# Side-chain replacements in a nanobody against small nuclear ribonucleoprotein E

The starting design was a 126-residue nanobody (VHH) with no reliably modelled position on its target, small nuclear ribonucleoprotein E from amniotes. Nothing was assayed: all structures and effects on binding described here were computed.

Target sequence: MSGLGATVVQNLIFRYLQNRSRIQVWLYEQVNMRIEGCIIGFDEYMNLVLDDAEEIHSKTKSRKQLGRIMLKGDNITLLQSVSN

Starting nanobody: QVQLQESGGGLVQAGGSLRLSCAASGRTFSSYLFGWYRQAPGKEREFVATISRGGSTYYADSVKGRFTISRDNAKNTVYLQMNSLKPEDTAVYYCAATRTDGGPDGIFHLEDPDYWGQGTQVTVSS

Numbering runs sequentially along each chain, without an antibody numbering scheme. Every round made replacements in the best nanobody so far, the parent sequence, and was judged against it.

## Round 1: G106S

Computed binding went up with G106S, in CDR3, and this variant became the parent sequence. The nanobody now took a defined pose, in which its Ser106 made a backbone-to-backbone hydrogen bond with target Lys72, hydrogen-bonded to target Asn75 and lay against both. Serine is less flexible than glycine and adds a hydroxyl, so it may have steadied the loop while supplying a polar partner.

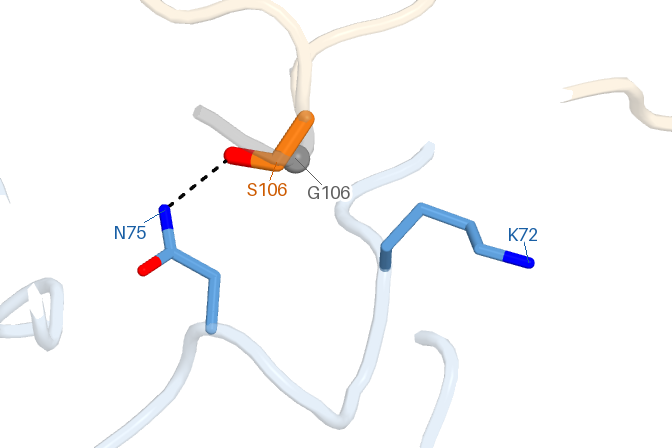
G106S beside target Lys72 and Asn75, with the old side chain gray, the new one orange and target residues blue. Here and below, any dashes link polar atoms that lie close in one sampled model; the discussion ignores those that don't recur across predictions.

## Round 2: I107W

The CDR3 replacement I107W sent computed binding down and was dropped. Binder Ile107 had nestled against Ile35, Ile69 and Leu71, a hydrophobic patch on the target's strands. With tryptophan, the nanobody could not be placed reliably. The indole ring is also hydrophobic, but was probably too bulky for this spot.

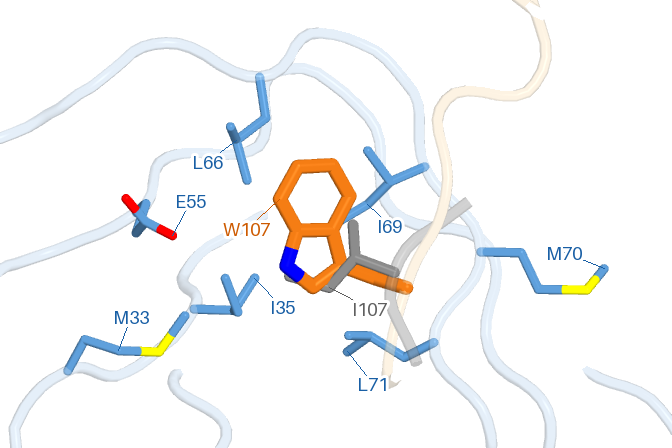
I107W among target residues including Ile35, Ile69 and Leu71.

## Round 3: L110V

With L110V, also in CDR3, computed binding went down sharply. In the parent sequence, which was kept, Leu110 rested on target Arg68, Ile69 and Met70 and hydrogen-bonded to Arg68 through the main chains. The variant had no dependable pose. Valine is shorter and branches closer to the backbone, so it may have failed to reach the same surface.

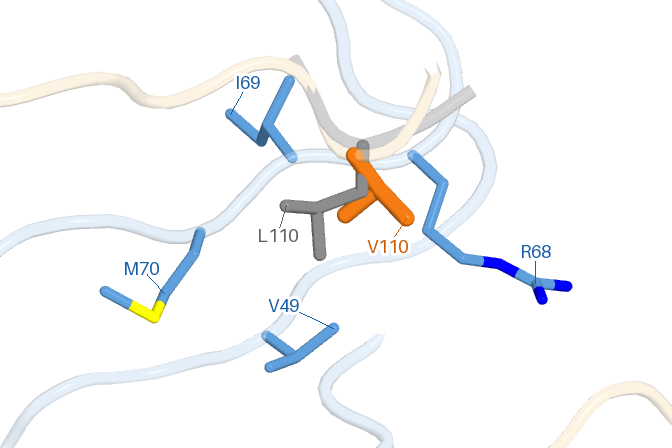
L110V with target Val49, Arg68, Ile69 and Met70.

## Round 4: Y58L, H109I, L110T

Y58L in CDR2 came with H109I and L110T in CDR3, and computed binding went down a long way. Binder Tyr58 had touched target Met70, binder His109 had covered target Leu66 and Ile69, and binder Leu110 had lain along that same strand. No clear pose remained, and the set was discarded. Threonine resembles the valine of round 3 in shape, making it a suspect, but the effects could not be separated.

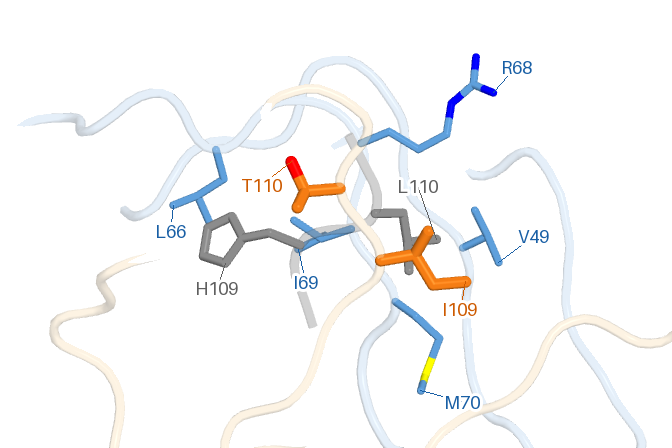
H109I and L110T laid onto the parent's pose, near target Leu66, Arg68, Ile69 and Met70.

## Round 5: T100S, H109I, E111G

Combining T100S, H109I and E111G in CDR3 drove computed binding far down, so the parent sequence stayed. Its Thr100 only grazed target Lys64, whereas its Glu111 leaned on target Arg68 and formed a salt bridge with it. Glycine cannot make that charge pair, which may help explain the variant's uncertain placement. Changing binder His109, next to target Leu66 and Ile69, could also have contributed.

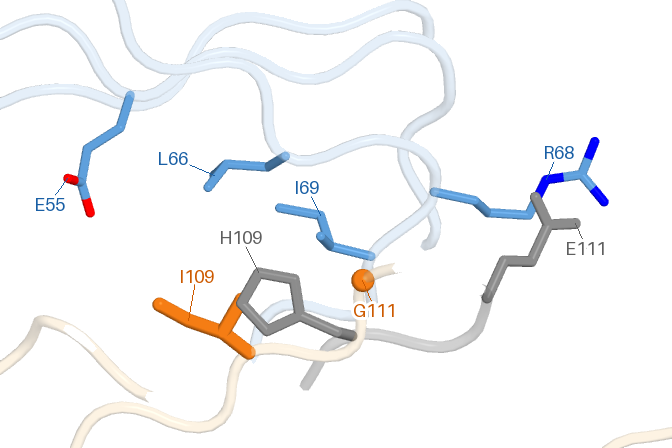
H109I and E111G laid onto the parent's pose, with target Glu55, Leu66, Arg68 and Ile69.

## Round 6: S106N

S106N left computed binding essentially unchanged and was not adopted. Binder Asn106 kept the backbone bond to target Lys72 and still touched Lys72 and Asn75, but lacked serine's hydrogen bond to Asn75. Elsewhere, binder Asp101 lost a salt bridge with target Lys64, and binder Pro104 came away from target Leu27. The contacts do not explain why those losses cost so little.

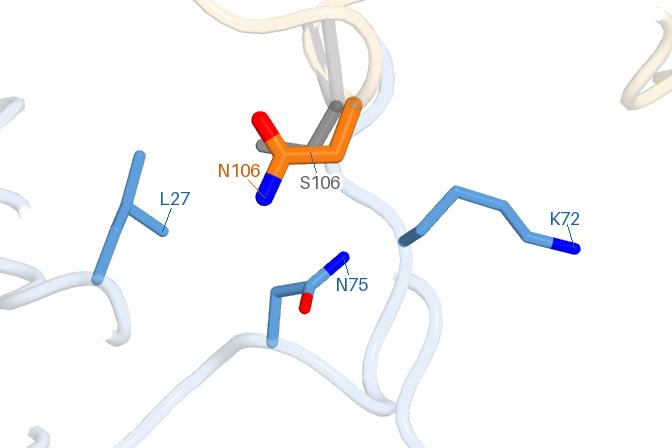
S106N with target Leu27, Lys72 and Asn75.

## Round 7: Y58L, F108G, L110I

After Y58L, F108G and L110I, computed binding went down steeply, and none was retained. The original binder residues all touched target Met70. Phe108, in CDR3, also paired its backbone with that methionine and reached target Lys72. The variant lacked a trustworthy pose, plausibly because removing aromatic rings and reshaping the leucine disrupted the cluster around Met70. No single replacement could be blamed.

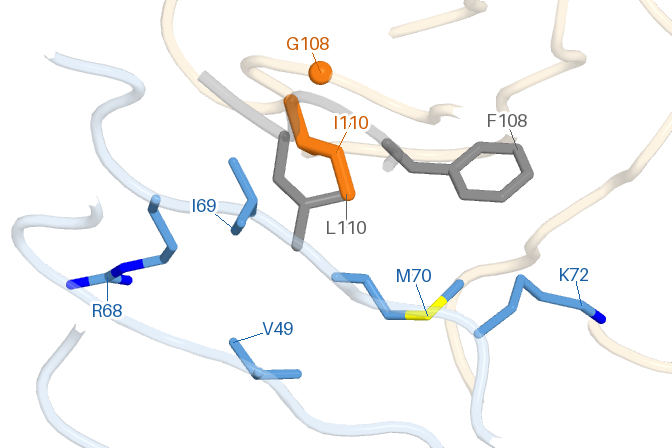
L110I and F108G laid onto the parent's pose, near target Arg68, Ile69, Met70 and Lys72.

## Round 8: G103L

With G103L in CDR3, computed binding went up, giving a new parent sequence. Binder Gly103 had only brushed target Glu55, whereas leucine settled against target Leu66. Binder Leu110 also gained contact with target Val49, although binder Pro104 left target Leu27. Covering more nonpolar surface was a likely source of the gain.

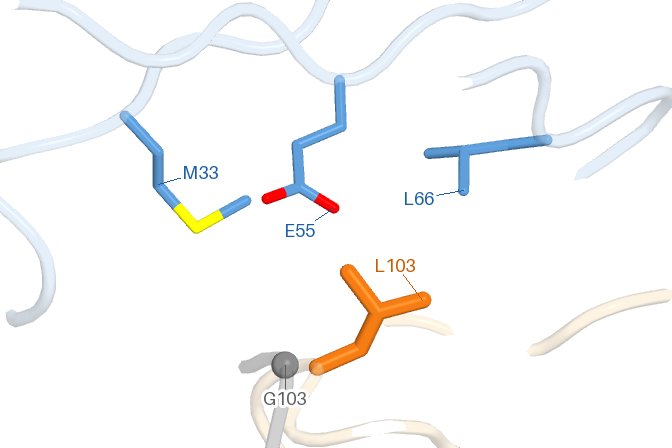
G103L with target Met33, Glu55 and Leu66.

## Round 9: L110Y

Computed binding went down with L110Y, so leucine stayed. Binder Leu110 had touched target Val49, Arg68, Ile69 and Met70, but tyrosine kept only Met70 and lost the backbone hydrogen bond to Arg68. Binder His109 gained contact with target Ile69, which did not compensate. The larger ring may have pushed the loop away from the target strand.

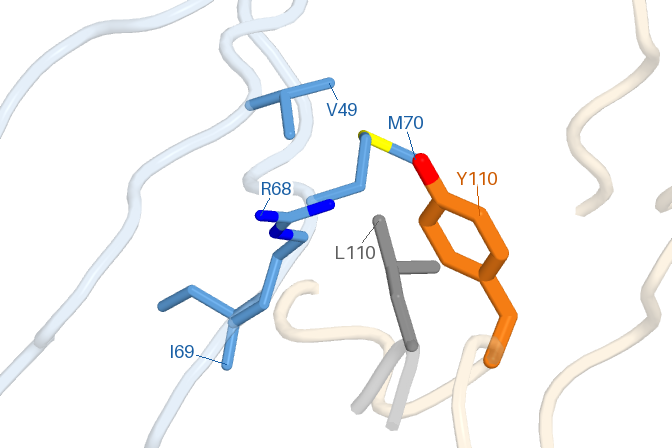
L110Y with target Val49, Arg68, Ile69 and Met70.

## Round 10: L110F

L110F brought computed binding down and was set aside. Phenylalanine touched the same target residues as leucine, and binder His109 again picked up target Ile69, yet the backbone bond to target Arg68 was missing. Both aromatic replacements lost this bond, suggesting that a side chain here must fill the space while letting the main chains meet.

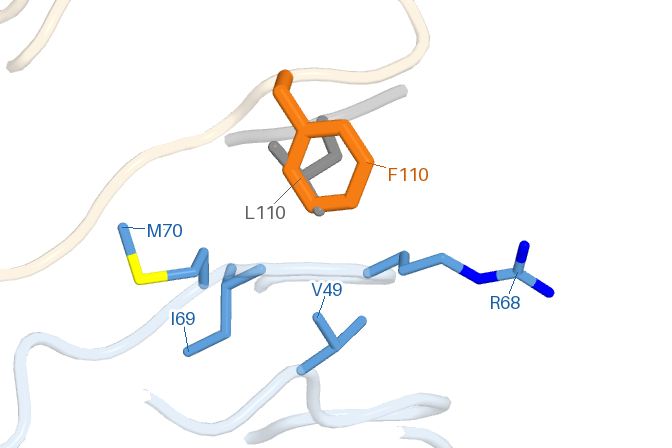
L110F with target Val49, Arg68, Ile69 and Met70.

## Round 11: S56T, L103Y, S106R

When S56T in CDR2 joined L103Y and S106R, computed binding went down heavily, and the parent sequence stood. Its Ser56 had no consistent target contact, its Leu103 met target Leu66, and its Ser106 hydrogen-bonded to target Lys72 and Asn75. The variant's position was unresolved. A long, positive arginine near target Lys72 could have been unfavorable, as could a bulkier residue at binder position 103, but neither was tested alone.

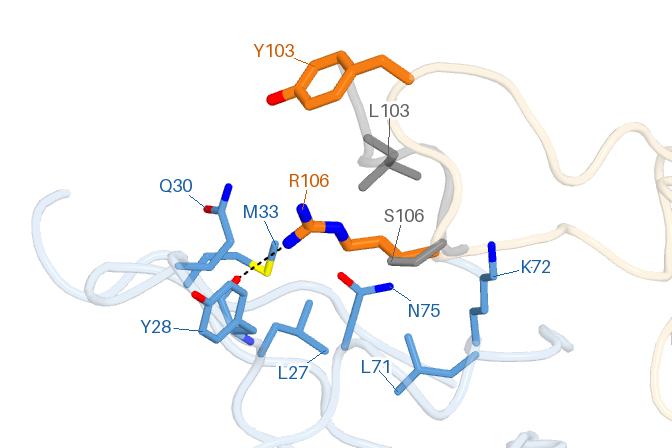
S106R and L103Y among target residues including Leu27, Met33, Lys72 and Asn75.

## Round 12: Y58M, L103Y, F108Y

Together, Y58M, L103Y and F108Y took computed binding far down and were not kept. Binder Tyr58 and Phe108 had both rested on target Met70, and binder Leu103 on target Leu66. Afterward there was no reliable pose to inspect. New hydroxyls may have suited these nonpolar contacts poorly. L103Y also appeared in round 11, but its own effect remained unknown.

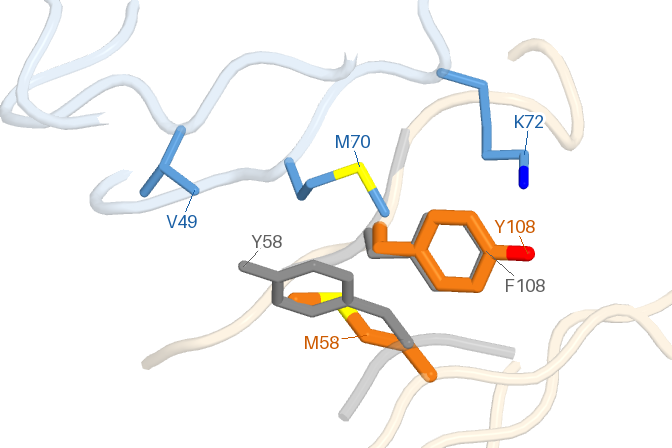
F108Y and Y58M with target Val49, Met70 and Lys72.

## Round 13: S106N

S106N was tried again, now on the parent sequence carrying Leu103, and computed binding went down. Asparagine preserved serine's hydrogen bonds to target Lys72 and Asn75 and added packing against Lys72, while binder Pro104 lost contact with target Met33. The local contacts offered no clear explanation. Serine stayed, and the contrast with round 6 suggested that a replacement's effect can depend on the rest of the loop.

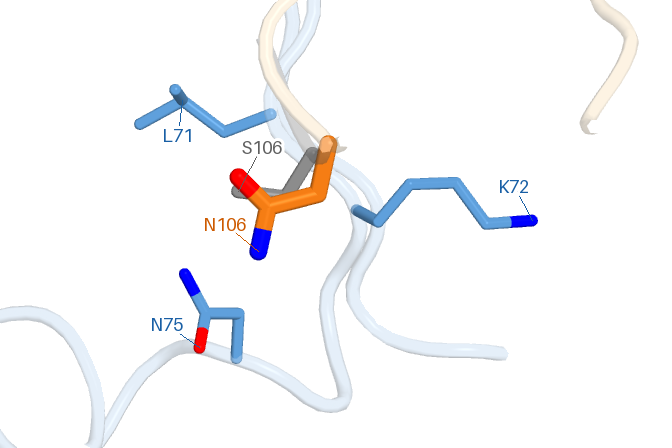
S106N with target Leu71, Lys72 and Asn75.

## Round 14: I107E

I107E sent computed binding down by a wide margin and was dropped. Binder Ile107 had covered target Ile35, Ile69 and Leu71, while the glutamate variant found no definite pose. Burying a carboxylate among hydrocarbon side chains strips away its water without offering a partner, which probably accounted for the loss.

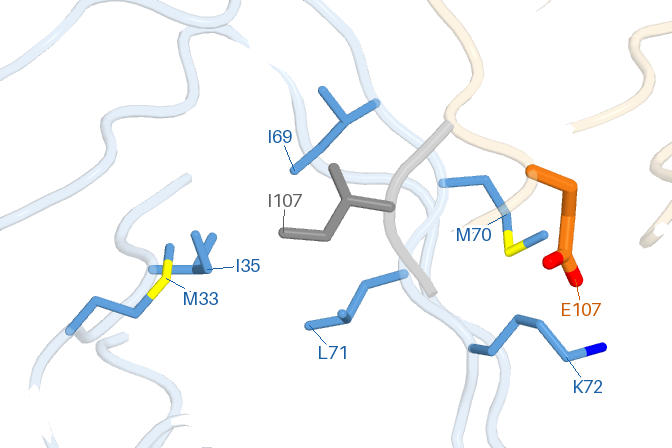
I107E laid onto the parent's pose, near target Ile35, Ile69 and Leu71.

## Round 15: P104S, F108H, H109P

With P104S, F108H and H109P in CDR3, computed binding went up sharply, and all were carried into the parent sequence. Binder Pro104 had sat against target Gln30 and Met33, whereas serine only skimmed Leu27 and Gln30. Binder His108 kept phenylalanine's backbone bond and packing with target Met70, but lost Lys72. Binder His109 had touched target Leu66 and hydrogen-bonded to its backbone, while proline just grazed Arg68 and Ile69.

The new contacts of substance lay elsewhere. The nanobody's framework Lys64 formed a salt bridge with target Asp43, binder Leu103 reached the target's own Lys64, and binder Ile107 exchanged target Leu71 for Leu66. Proline restricts the backbone and may have favored a better-seated loop, but the credit belongs to the set as a whole.

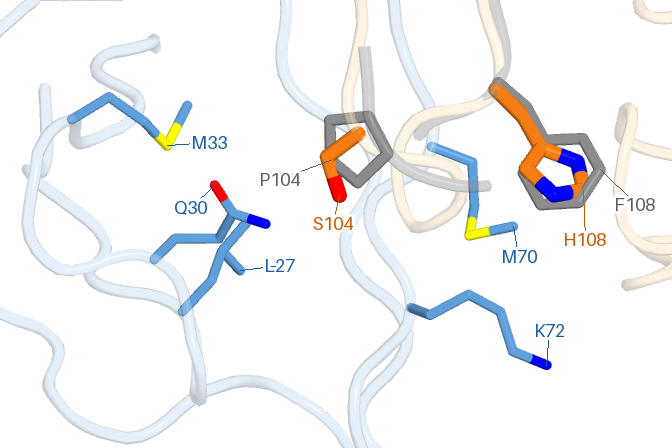
F108H and P104S with target Leu27, Gln30, Met33, Met70 and Lys72.

## Round 16: S104L, I107L, E111Q

S104L, I107L and E111Q together pushed computed binding far down, leaving the parent sequence in place. Its Ser104 lightly touched target Leu27 and Gln30, its Ile107 lay on target Ile35, Leu66 and Ile69, and its Glu111 paired with target Arg68. The variant could not be positioned with confidence. Glutamine lacks the charge for that salt bridge, a plausible cause, though extra bulk at 104 or different branching at 107 may also have mattered.

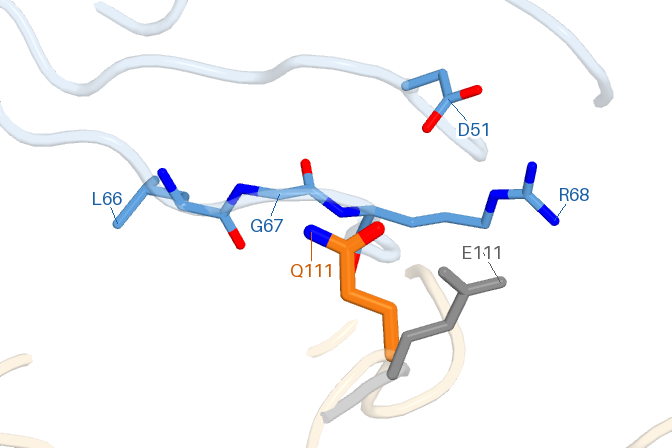
E111Q laid onto the parent's pose, with target Asp51, Leu66, Gly67 and Arg68.

## The best design

The round 15 variant was best overall, with a confidently modelled interface and computed binding far above the start. It carried G103L, P104S, G106S, F108H and H109P.

Final sequence: QVQLQESGGGLVQAGGSLRLSCAASGRTFSSYLFGWYRQAPGKEREFVATISRGGSTYYADSVKGRFTISRDNAKNTVYLQMNSLKPEDTAVYYCAATRTDGLSDSIHPLEDPDYWGQGTQVTVSS

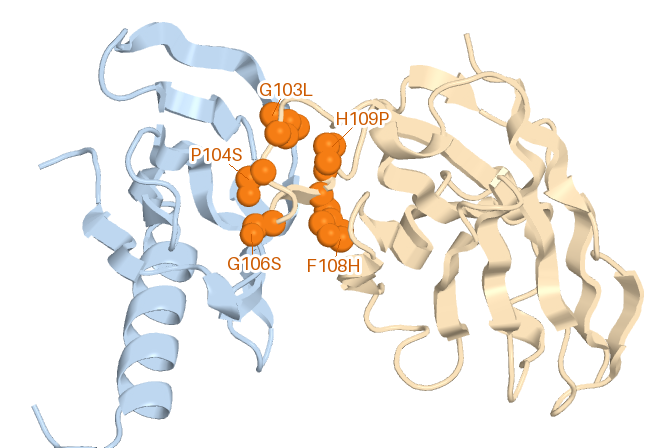
The final complex, with the target pale blue, the binder pale orange and side chains that differ from the start as orange spheres.

## What this target wants from a binder

The predictions favor a CDR3 running alongside a target strand, with binder positions 106, 108 and 110 making backbone hydrogen bonds to target Lys72, Met70 and Arg68, respectively. Small, polar serine suited 106, where it also bonded to target Asn75. Leucine suited 110, and either phenylalanine or histidine at 108 could lie on target Met70, as binder Tyr58 did.

They also favor aliphatic side chains on the nonpolar patch: binder Ile107 on target Ile35, Leu66 and Ile69, and binder Leu103 on target Leu66. Complementary charges completed the modelled interface, with binder Glu111 meeting target Arg68 and binder Lys64 meeting target Asp43 and Glu44, though neither position was varied alone. Binder Ser104, His108 and Pro109 were supported only as a group.

The predictions argue against tryptophan or glutamate at 107, valine or aromatic rings at 110, and glycine at 106, where asparagine offered no gain either. Combinations that replaced binder Tyr58 or removed the charge at 111 also fared poorly.